Design review: an antibody Fv against the DNA repair protein RadC

The target is the DNA repair protein RadC from Alcaligenaceae; the sequence used here may be a single domain of it.

Target sequence: MNRPAVVRDFCISLLSHEVVEKCLLLLVNTRHQLIHHEEASRGTLNQTAVYPREIAATALRHNAWGVILAHNHPSGLAQPSLADIQLTQQLRRGLALLDIRLVDHIIVAGATAISLAELGKL

The binder is an antibody Fv, a heavy and a light variable domain. Residues are numbered sequentially along each chain as shown, not by an antibody numbering scheme.

Starting design, heavy and light chains: VH: EVQLVQSGAEVKKPGESLKISCKGSGYTFTDYNIGWVRQMPGKGLEWMGFIDPYDSKTNYAPSFQGQVTISADKSISTAYLQWSSLKASDTAMYYCARGLDPFFPKLLGSWGQGTLVTVSS VL: DIQMTQSPSSLSASVGDRVTITCRASQSITKFLAWYQQKPGKAPKLLIYAASTLQSGVPSRFSGSGSGTDFTLTISSLQPEDFATYYCQQLNTSPYTFGQGTKVEIK

A model of the two together, with the target as the first chain:
């Protein structure tokens, strides 16, 4: 299954109309079923707004196998920034210590979305 | 190609038992829930419940809990809807449907052709 | 149980008309709403999921909007093949209830 149009489309549905940066956390089980979603932060996505320890705590509370991170670029430019990529790598490494997989990071810009996993940035 | 093929129409009398089937093909059967939907003649759609064929867990609408049994045999990629004692009010079209995607296991994407069940004296 | 109320229950419209069908949930379902089309004698067909996401192969004249409790299905320019009954379904909380349906008739 291509990473999956359904997941990307859901993220677009939740984020495409947001006028500020907003970060969502999607929790999945080993069968890639969505078991929980929540807003992780509002405001500029960076290390001070997204805390690996809090993401891990939420994932553990729901017995999640994996995490999908999603955020929007209000600018309308879906291209990931260097900061986006660095944050993604940091979260991936931190979650892996707890056997929690960072499955993907989805960036929404308007009606489009880009998967960092499909771009090879995980 | 994803296909759900349901068993043929049934004409029954009140009090008789019935088991209708829904055979899935073109996909990995245990990756997707199978839901059942009732449509009484001239009426709308009613969600009855679903089964996860992976572990046989079921979820029923309260009005159907105890009234029907949803089951699956994953060795032959088939889900079932079963009555132990039919009533005239069970006369309806019954659809099975498969989840659109594992991410949304409850969302009904692919539908069977329906099985008409007629229960009359 | 979450009650799903569709309006209108039926409507007649001409080819080319803009048609709007609404669906209201008795409590918030966020964006967990699907729209289905059913033609006489046929199984339902998924049109829209997650309130606004168009299913693959569905014509772009169909669109969905809404979040929370109030949702709308719009057909921007009604075609003869759009004669059908339309159902919403909430997928937030079991039981996953359908609306009562809206029958669209072509004049």
């Amino acid at each position: 299954m291509n990473r999956p149009a359904v997941v990307r489309d859901f993220c677009i549905s939740l984020l495409s109309h947001e006028v500020v940066e907003k970060c969502l956390l999607l929790l999945v089980n080993t069968r890639h079923q969505l078991i929980h979603h929540e807003e992780a932060s509002r405001g500029t996505l960076n290390q001070t707004a997204v805390y690996p320890r809090e993401i891990a705590a939420t994932a553990l509370r729901h017995n999640a196998w994996g995490v999908i991170l999603a955020h929007n670029h209000p600018s309308g430019l879906a291209q990931p920034s260097l900061a986006d990529i660095q944050l993604t790598q940091q979260l991936r490494r931190g979650l892996a210590l707890l056997d929690i997989r960072l499955v993907d990071h989805i960036i929404v810009a308007g009606a489009t979305a880009i998967s960092l996993a499909e771009l090879g940035k995980l | 190609e994803v296909q759900l093929v349901q068993s043929g129409a049934e004409v029954k009398k009140p009090g008789e038992s019935l088991k209708i089937s829904c055979k899935g093909s073109g996909y990995t059967f245990t990756d997707y829930n199978i839901g059942w939907v009732r449509q009484m003649p001239g009426k709308g759609l009613e969600w009855m419940g679903f089964i996860d064929p992976y572990d046989s867990k079921t979820n029923y609408a309260p009005s159907f809990q105890g009234q029907v049994t949803i089951s699956a045999d994953k060795s032959i990629s088939t889900a079932y809807l079963q009555w132990s004692s039919l009533k005239a009010s069970d006369t309806a079209m019954y659809y099975c449907a498969r989840g659109l995607d594992p991410f949304f296991p409850k969302l009904l994407g692919s539908w069977g052709q329906g099985t008409l069940v007629t229960v009359s004296s | 149980d979450i009650q799903m109320t569709q309006s209108p229950s039926s409507l007649s419209a001409s080819v080319g008309d803009r048609v709007t069908i609404t669906c209201r949930a008795s409590q918030s379902i966020t964006k967990f709403l699907a729209w289905y089309q059913q033609k006489p004698g046929k199984a339902p067909k998924l049109l829209i999921y997650a309130a606004s996401t168009l299913q693959s192969g569905v014509p772009s004249r169909f669109s969905g909007s809404g979040s929370g409790t109030d949702f709308t299905l719009t057909i921007s320019s009604l075609q003869p093949e759009d004669f059908a009954t339309y159902y919403c379904q909430q997928l937030n909380t079991s039981p996953y209830t359908f609306g009562q349906g809206t029958k669209v008739e072509i004049k």

The site on RadC combines a greasy patch with polar and charged neighbors. Helices supply R3, V6, V7, D9, F10, S13 and L14, strands supply V28 and H37, and loops supply H17, R31, H32, Q33 and L34. In the starting design, heavy CDR-H3 covers much of the greasy part: F103 lies against V6, V7, F10, V28 and L34, and F104 against V6 and F10. Heavy D52 forms a salt bridge with target R31, and heavy Y54 rests on the same arginine. The light chain contributes F32 against F10 and H37, Y49 at V6 and D9, and K31, A50 and T53 around S13 and D9.

Everything below, structures and effects alike, is computed by a structural model; the effects are plausible but have not been tested in the laboratory. Each design is compared with the baseline, meaning the best design so far, and its mutations are kept only if it becomes the new baseline.

1. The first design makes one heavy-chain mutation, F103L, in CDR-H3. It is a far poorer predicted binder, so the baseline keeps F103. That phenylalanine sits on V6, V7, F10, V28 and L34 of the target, and its backbone pairs with the backbone of L34. The model does not place L103 with confidence. Leucine is greasy too, but it is smaller and has no aromatic ring, so on its own it probably covers less of this patch.

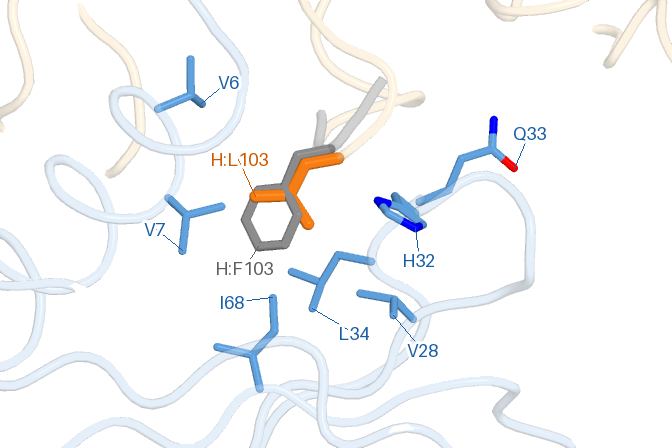
Heavy F103L near target residues V6, V7, V28, Q33 and L34, with the old side chain in gray, the new one in orange and the target in blue. The close-ups each come from a single predicted structure, whose polar contacts are dashed; a bond that most other predictions lack is treated as absent in the text.

2. Next comes heavy P102R, one position earlier in the same loop. The predicted effect is negative, and the baseline is unchanged. P102 makes only light contact with R31, H32 and Q33 of the target, and the position of R102 is uncertain. With so little contact to lose, the contacts alone do not explain the result.

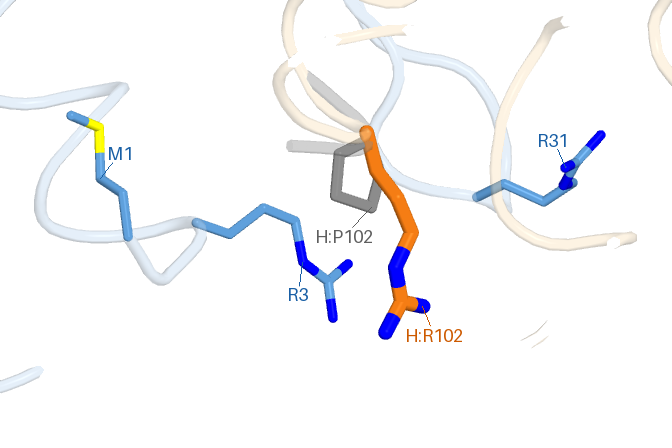
Heavy P102R near target residues M1, R3 and R31.

3. Heavy P102M tests an uncharged side chain at the same place. This design is a much poorer predicted binder than the baseline, which still carries P102. Again the new residue has no reliable placement, and the old one only grazes R31, H32 and Q33. Arginine and methionine share one difference from proline: both lack its rigid ring. A looser loop may therefore be part of the cost when this position changes alone.

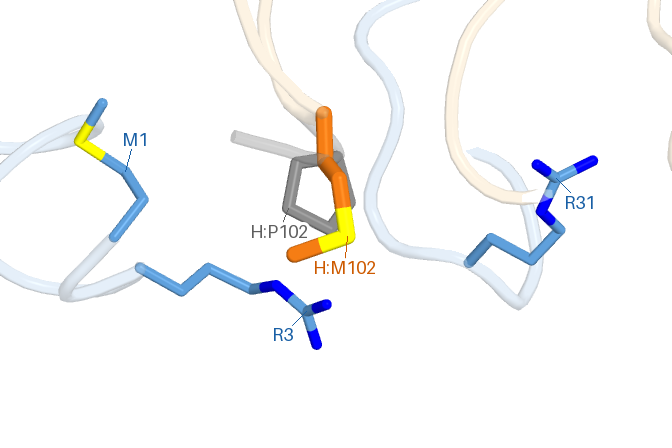
Heavy P102M near target residues M1, R3 and R31.

4. Three mutations arrive together here: heavy Y54Q, heavy D101M and light F32S. The predicted effect is strongly negative, and none is kept. In the baseline, Y54 lies on target R31, D101 touches V6, and light F32 covers F10 and H37. None of the replacements is placed confidently. Two aromatic rings disappear at once, which may weaken the contact surface, but the design cannot say which mutation does the most harm.

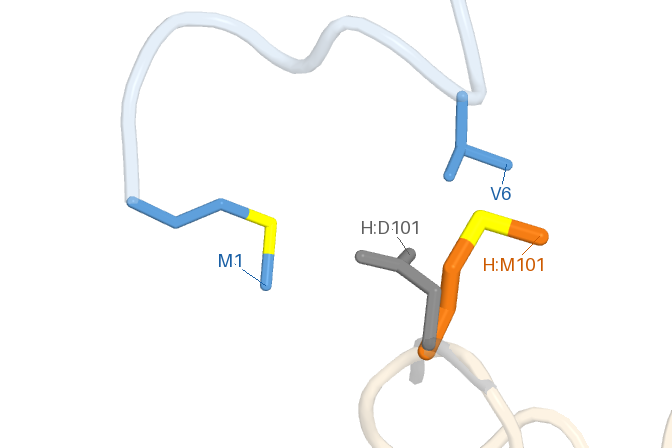
Heavy D101M near target residues M1 and V6, with the variant laid onto the earlier design's pose.

5. Light F32V changes CDR-L1 by itself. It makes a poorer predicted binder, and F32 remains in the baseline. The phenylalanine rests against F10 and H37 of the target, while the model is unsure where V32 goes. Valine keeps the greasy character but is smaller and not aromatic, so it likely fills less of the space beside F10.

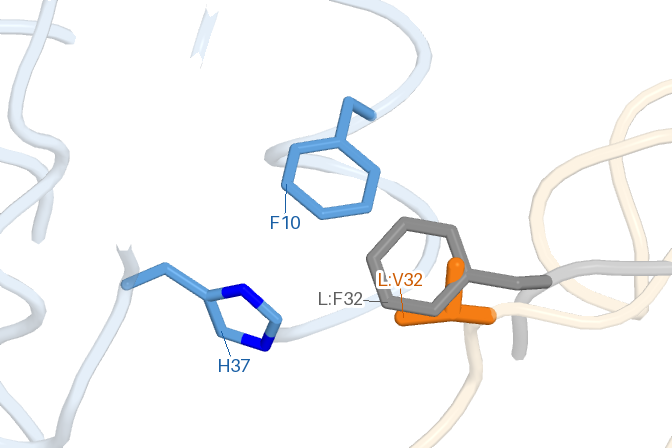
Light F32V near target residues F10 and H37.

6. This design combines heavy F104Y with light K31R and light T53I. Together they give a poorer predicted binder, and all three are dropped. F104 packs against V6 and F10, the K31 side chain hydrogen-bonds to the backbone of S13, and T53 sits on D9. All three new side chains are poorly defined in the model. Tyrosine's added hydroxyl may suit the greasy V6 and F10 less well, though the loss could equally come from either light-chain change.

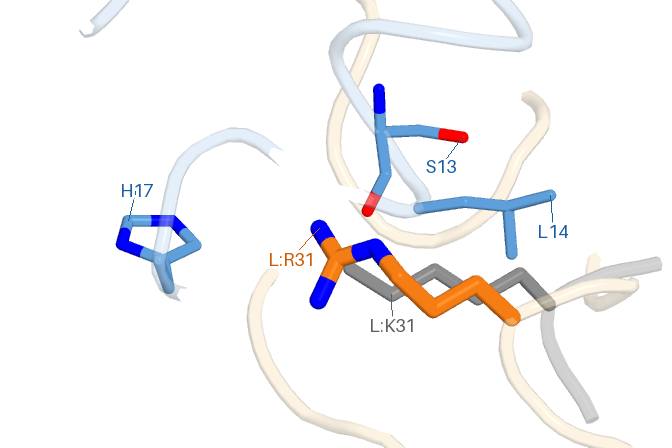
Light K31R near target residues S13, L14 and H17.

7. Three light-chain mutations, F32Y, A50S and S52T, are made together. The result is a far poorer predicted binder, and the baseline stands. F32 covers F10 and H37, A50 hydrogen-bonds to S13 through its own backbone, and S52 has only slight contact with S13. The model commits to no position for the new residues. These are small chemical changes, and the contacts do not explain so large a predicted loss or assign it to one of them.

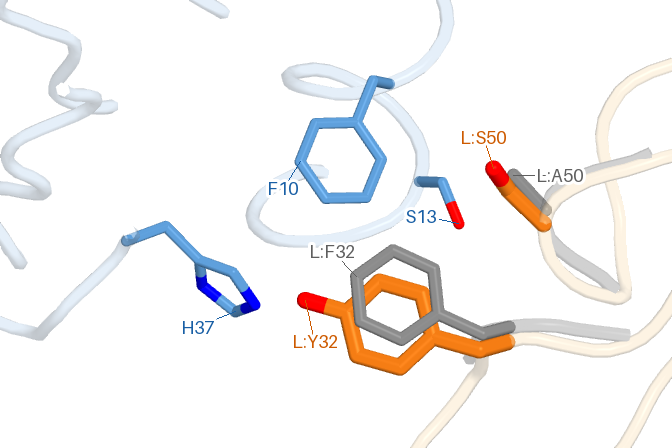
Light F32Y and A50S near target residues F10, S13 and H37, with the variant laid onto the earlier design's pose.

8. Heavy F103K returns to the center of CDR-H3. The predicted effect is strongly negative, and F103 stays. The phenylalanine's neighbors on the target, V6, V7, F10, V28 and L34, are all greasy. K103 has no dependable placement, and a charged lysine is probably a poor substitute for an aromatic ring in such surroundings.

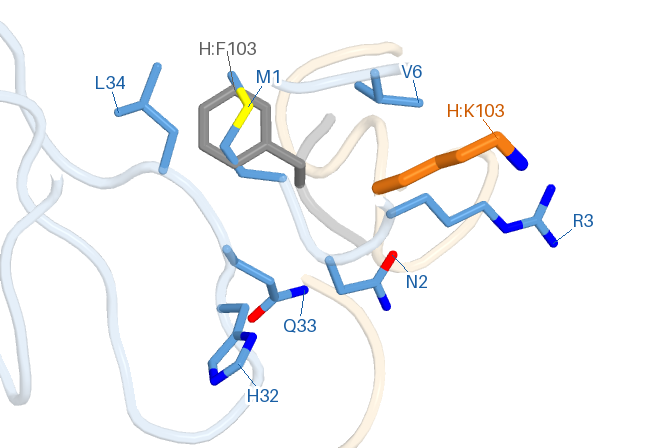
Heavy F103K near target residues R3, V6, H32, Q33 and L34.

9. In light Y49K, a framework tyrosine becomes lysine. This is a poorer predicted binder than the baseline, so Y49 is retained. The tyrosine both packs against V6 and hydrogen-bonds to D9. Lysine's positive charge might be expected to suit the acidic D9, yet the model finds no settled position for K49. Loss of the aromatic surface next to V6 may outweigh any gain in charge pairing.

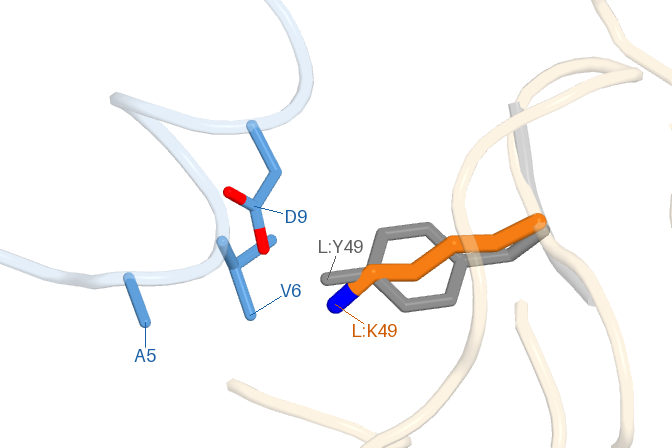
Light Y49K near target residues A5, V6 and D9, with the variant laid onto the earlier design's pose.

10. Heavy D101A, F103M and F104Y alter three CDR-H3 positions at once. The predicted effect is negative, and the loop reverts to the baseline sequence. D101 touches V6, F103 covers the greasy patch and pairs with the L34 backbone, and F104 packs against V6 and F10. The replacements cannot be placed reliably. Swapping F103 for a flexible, non-aromatic methionine may contribute, but the three effects are not separated.

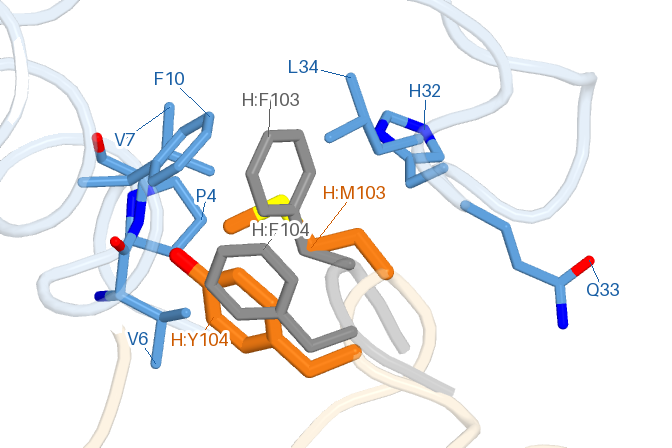
Heavy F103M and F104Y near target residues V6, V7, F10, Q33 and L34, with the variant laid onto the earlier design's pose.

11. Heavy N33S is a single mutation in CDR-H1. It is a better predicted binder and becomes the new baseline, so S33 is carried forward. Neither N33 nor S33 has a steady contact with the target here, so the contacts do not explain the gain. Serine is smaller than asparagine, and an indirect effect within the antibody is possible, but nothing in the model's contacts confirms it.

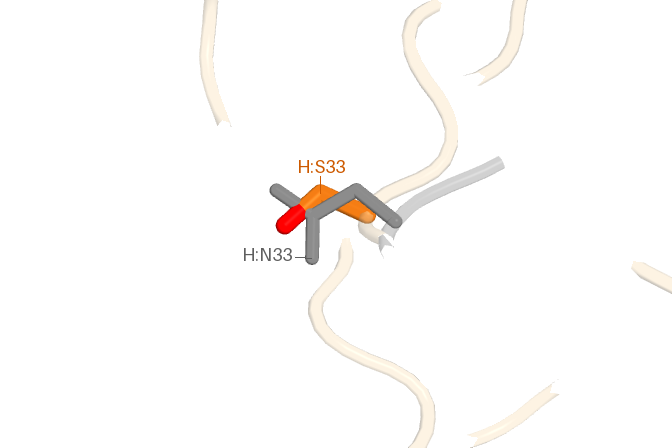
Heavy N33S, with no target residue close enough to be drawn.

12. On the S33 baseline, this design adds heavy P102R, heavy F103L and light T53N. It is a far poorer predicted binder, and none of the three is kept. In this baseline P102 packs against R3 of the target, F103 still covers its greasy patch, and T53 sits on D9. The model gives no trustworthy position for the new residues. Placing a positive arginine near R3 and R31 may be unfavorable, but the combination hides each mutation's share.

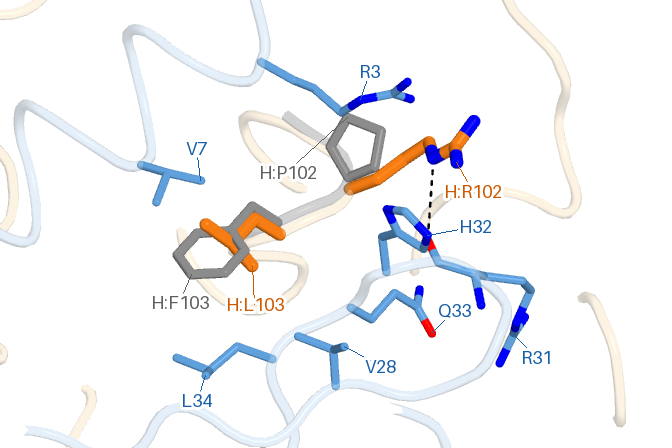
Heavy F103L and P102R near target residues R3, V7, R31, Q33 and L34.

13. Heavy Y54R, heavy F104V and light A50R are tried together. The predicted effect is strongly negative, and the baseline is unchanged. Y54 rests on R31, F104 now reaches L34 as well as V6 and F10, and A50 packs on F10 while its backbone hydrogen-bonds to S13. Where the new side chains lie is unclear. R54 would put like charges near each other at R31, a likely penalty, though the other two changes may matter as much.

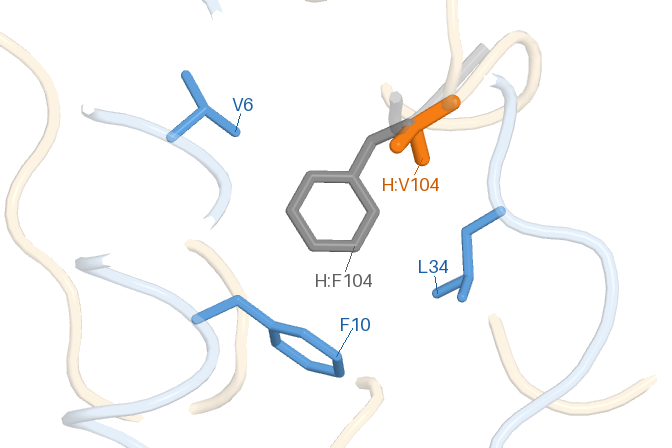
Heavy F104V near target residues V6, F10 and L34, with the variant laid onto the earlier design's pose.

14. Heavy P102R, F103L and K106Q are combined on the S33 baseline. This is a far better predicted binder, and all three mutations are carried forward. R102 makes only light contact with R31, H32 and Q33, in place of P102's packing on R3. L103 covers less than F103 did, keeping V7, L34 and the backbone pairing with L34. Elsewhere, S33 gains a hydrogen bond to Q33, heavy L100 packs on V6 and heavy L107 on F10, while hydrogen bonds from light K31 and S52 to S13 are lost. Added greasy contact from L100 and L107 may offset the smaller L103. Q106, like K106, has no steady contact with the target. The design shares R102 and L103 with design 12, so the contrast lies in K106Q here and T53N there; which of these matters is not isolated.

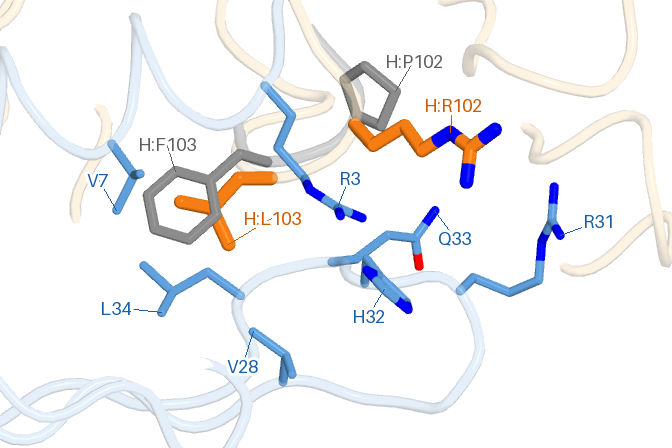
Heavy F103L and P102R near target residues R3, V7, R31, Q33 and L34.

The best design overall is therefore the last one, with heavy N33S, P102R, F103L and K106Q and an unchanged light chain. It is a far better predicted binder than the starting design.

Final design, heavy and light chains: VH: EVQLVQSGAEVKKPGESLKISCKGSGYTFTDYSIGWVRQMPGKGLEWMGFIDPYDSKTNYAPSFQGQVTISADKSISTAYLQWSSLKASDTAMYYCARGLDRLFPQLLGSWGQGTLVTVSS VL: DIQMTQSPSSLSASVGDRVTITCRASQSITKFLAWYQQKPGKAPKLLIYAASTLQSGVPSRFSGSGSGTDFTLTISSLQPEDFATYYCQQLNTSPYTFGQGTKVEIK

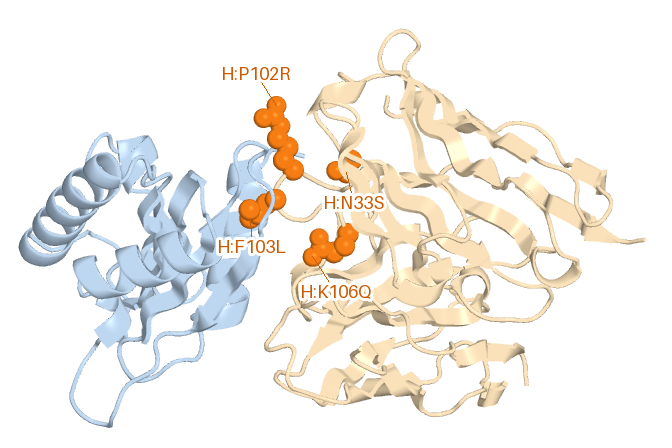
The whole final complex, with the target in pale blue, the binder in pale orange and the side chains that differ from the start as orange spheres.

What this target wants, according to the predictions, is a greasy CDR-H3 set against V6, V7, F10 and L34. Position 103 of the heavy chain favors phenylalanine when changed alone: leucine and lysine both lose badly. Leucine is acceptable only in the company of R102 and Q106 on the S33 background, where L100 and L107 also contact the greasy patch. Likewise, P102 is best left alone as a single change, and R102 is favored only in that combination. Heavy F104 should probably stay aromatic and free of a hydroxyl, although tyrosine and valine were tried only alongside other mutations.

Around target R31, the predictions favor keeping the acidic D52, with its salt bridge, and the aromatic Y54. Glutamine and arginine at 54 appear only in losing combinations, so the case against them is suggestive. Serine at heavy 33 is favored, for reasons the contacts only partly show.

On the light chain, F32 should remain a phenylalanine beside F10 and H37; valine alone is worse, and serine and tyrosine fail in company. Y49 is worth keeping for D9 and its greasy neighbors, since lysine alone is worse. K31, A50 and T53 serve S13 and D9 well as they are, but their replacements were never tested singly. Above all, avoid putting charge into the greasy center, and avoid judging CDR-H3 mutations only one at a time, because their predicted effects depend on their neighbors.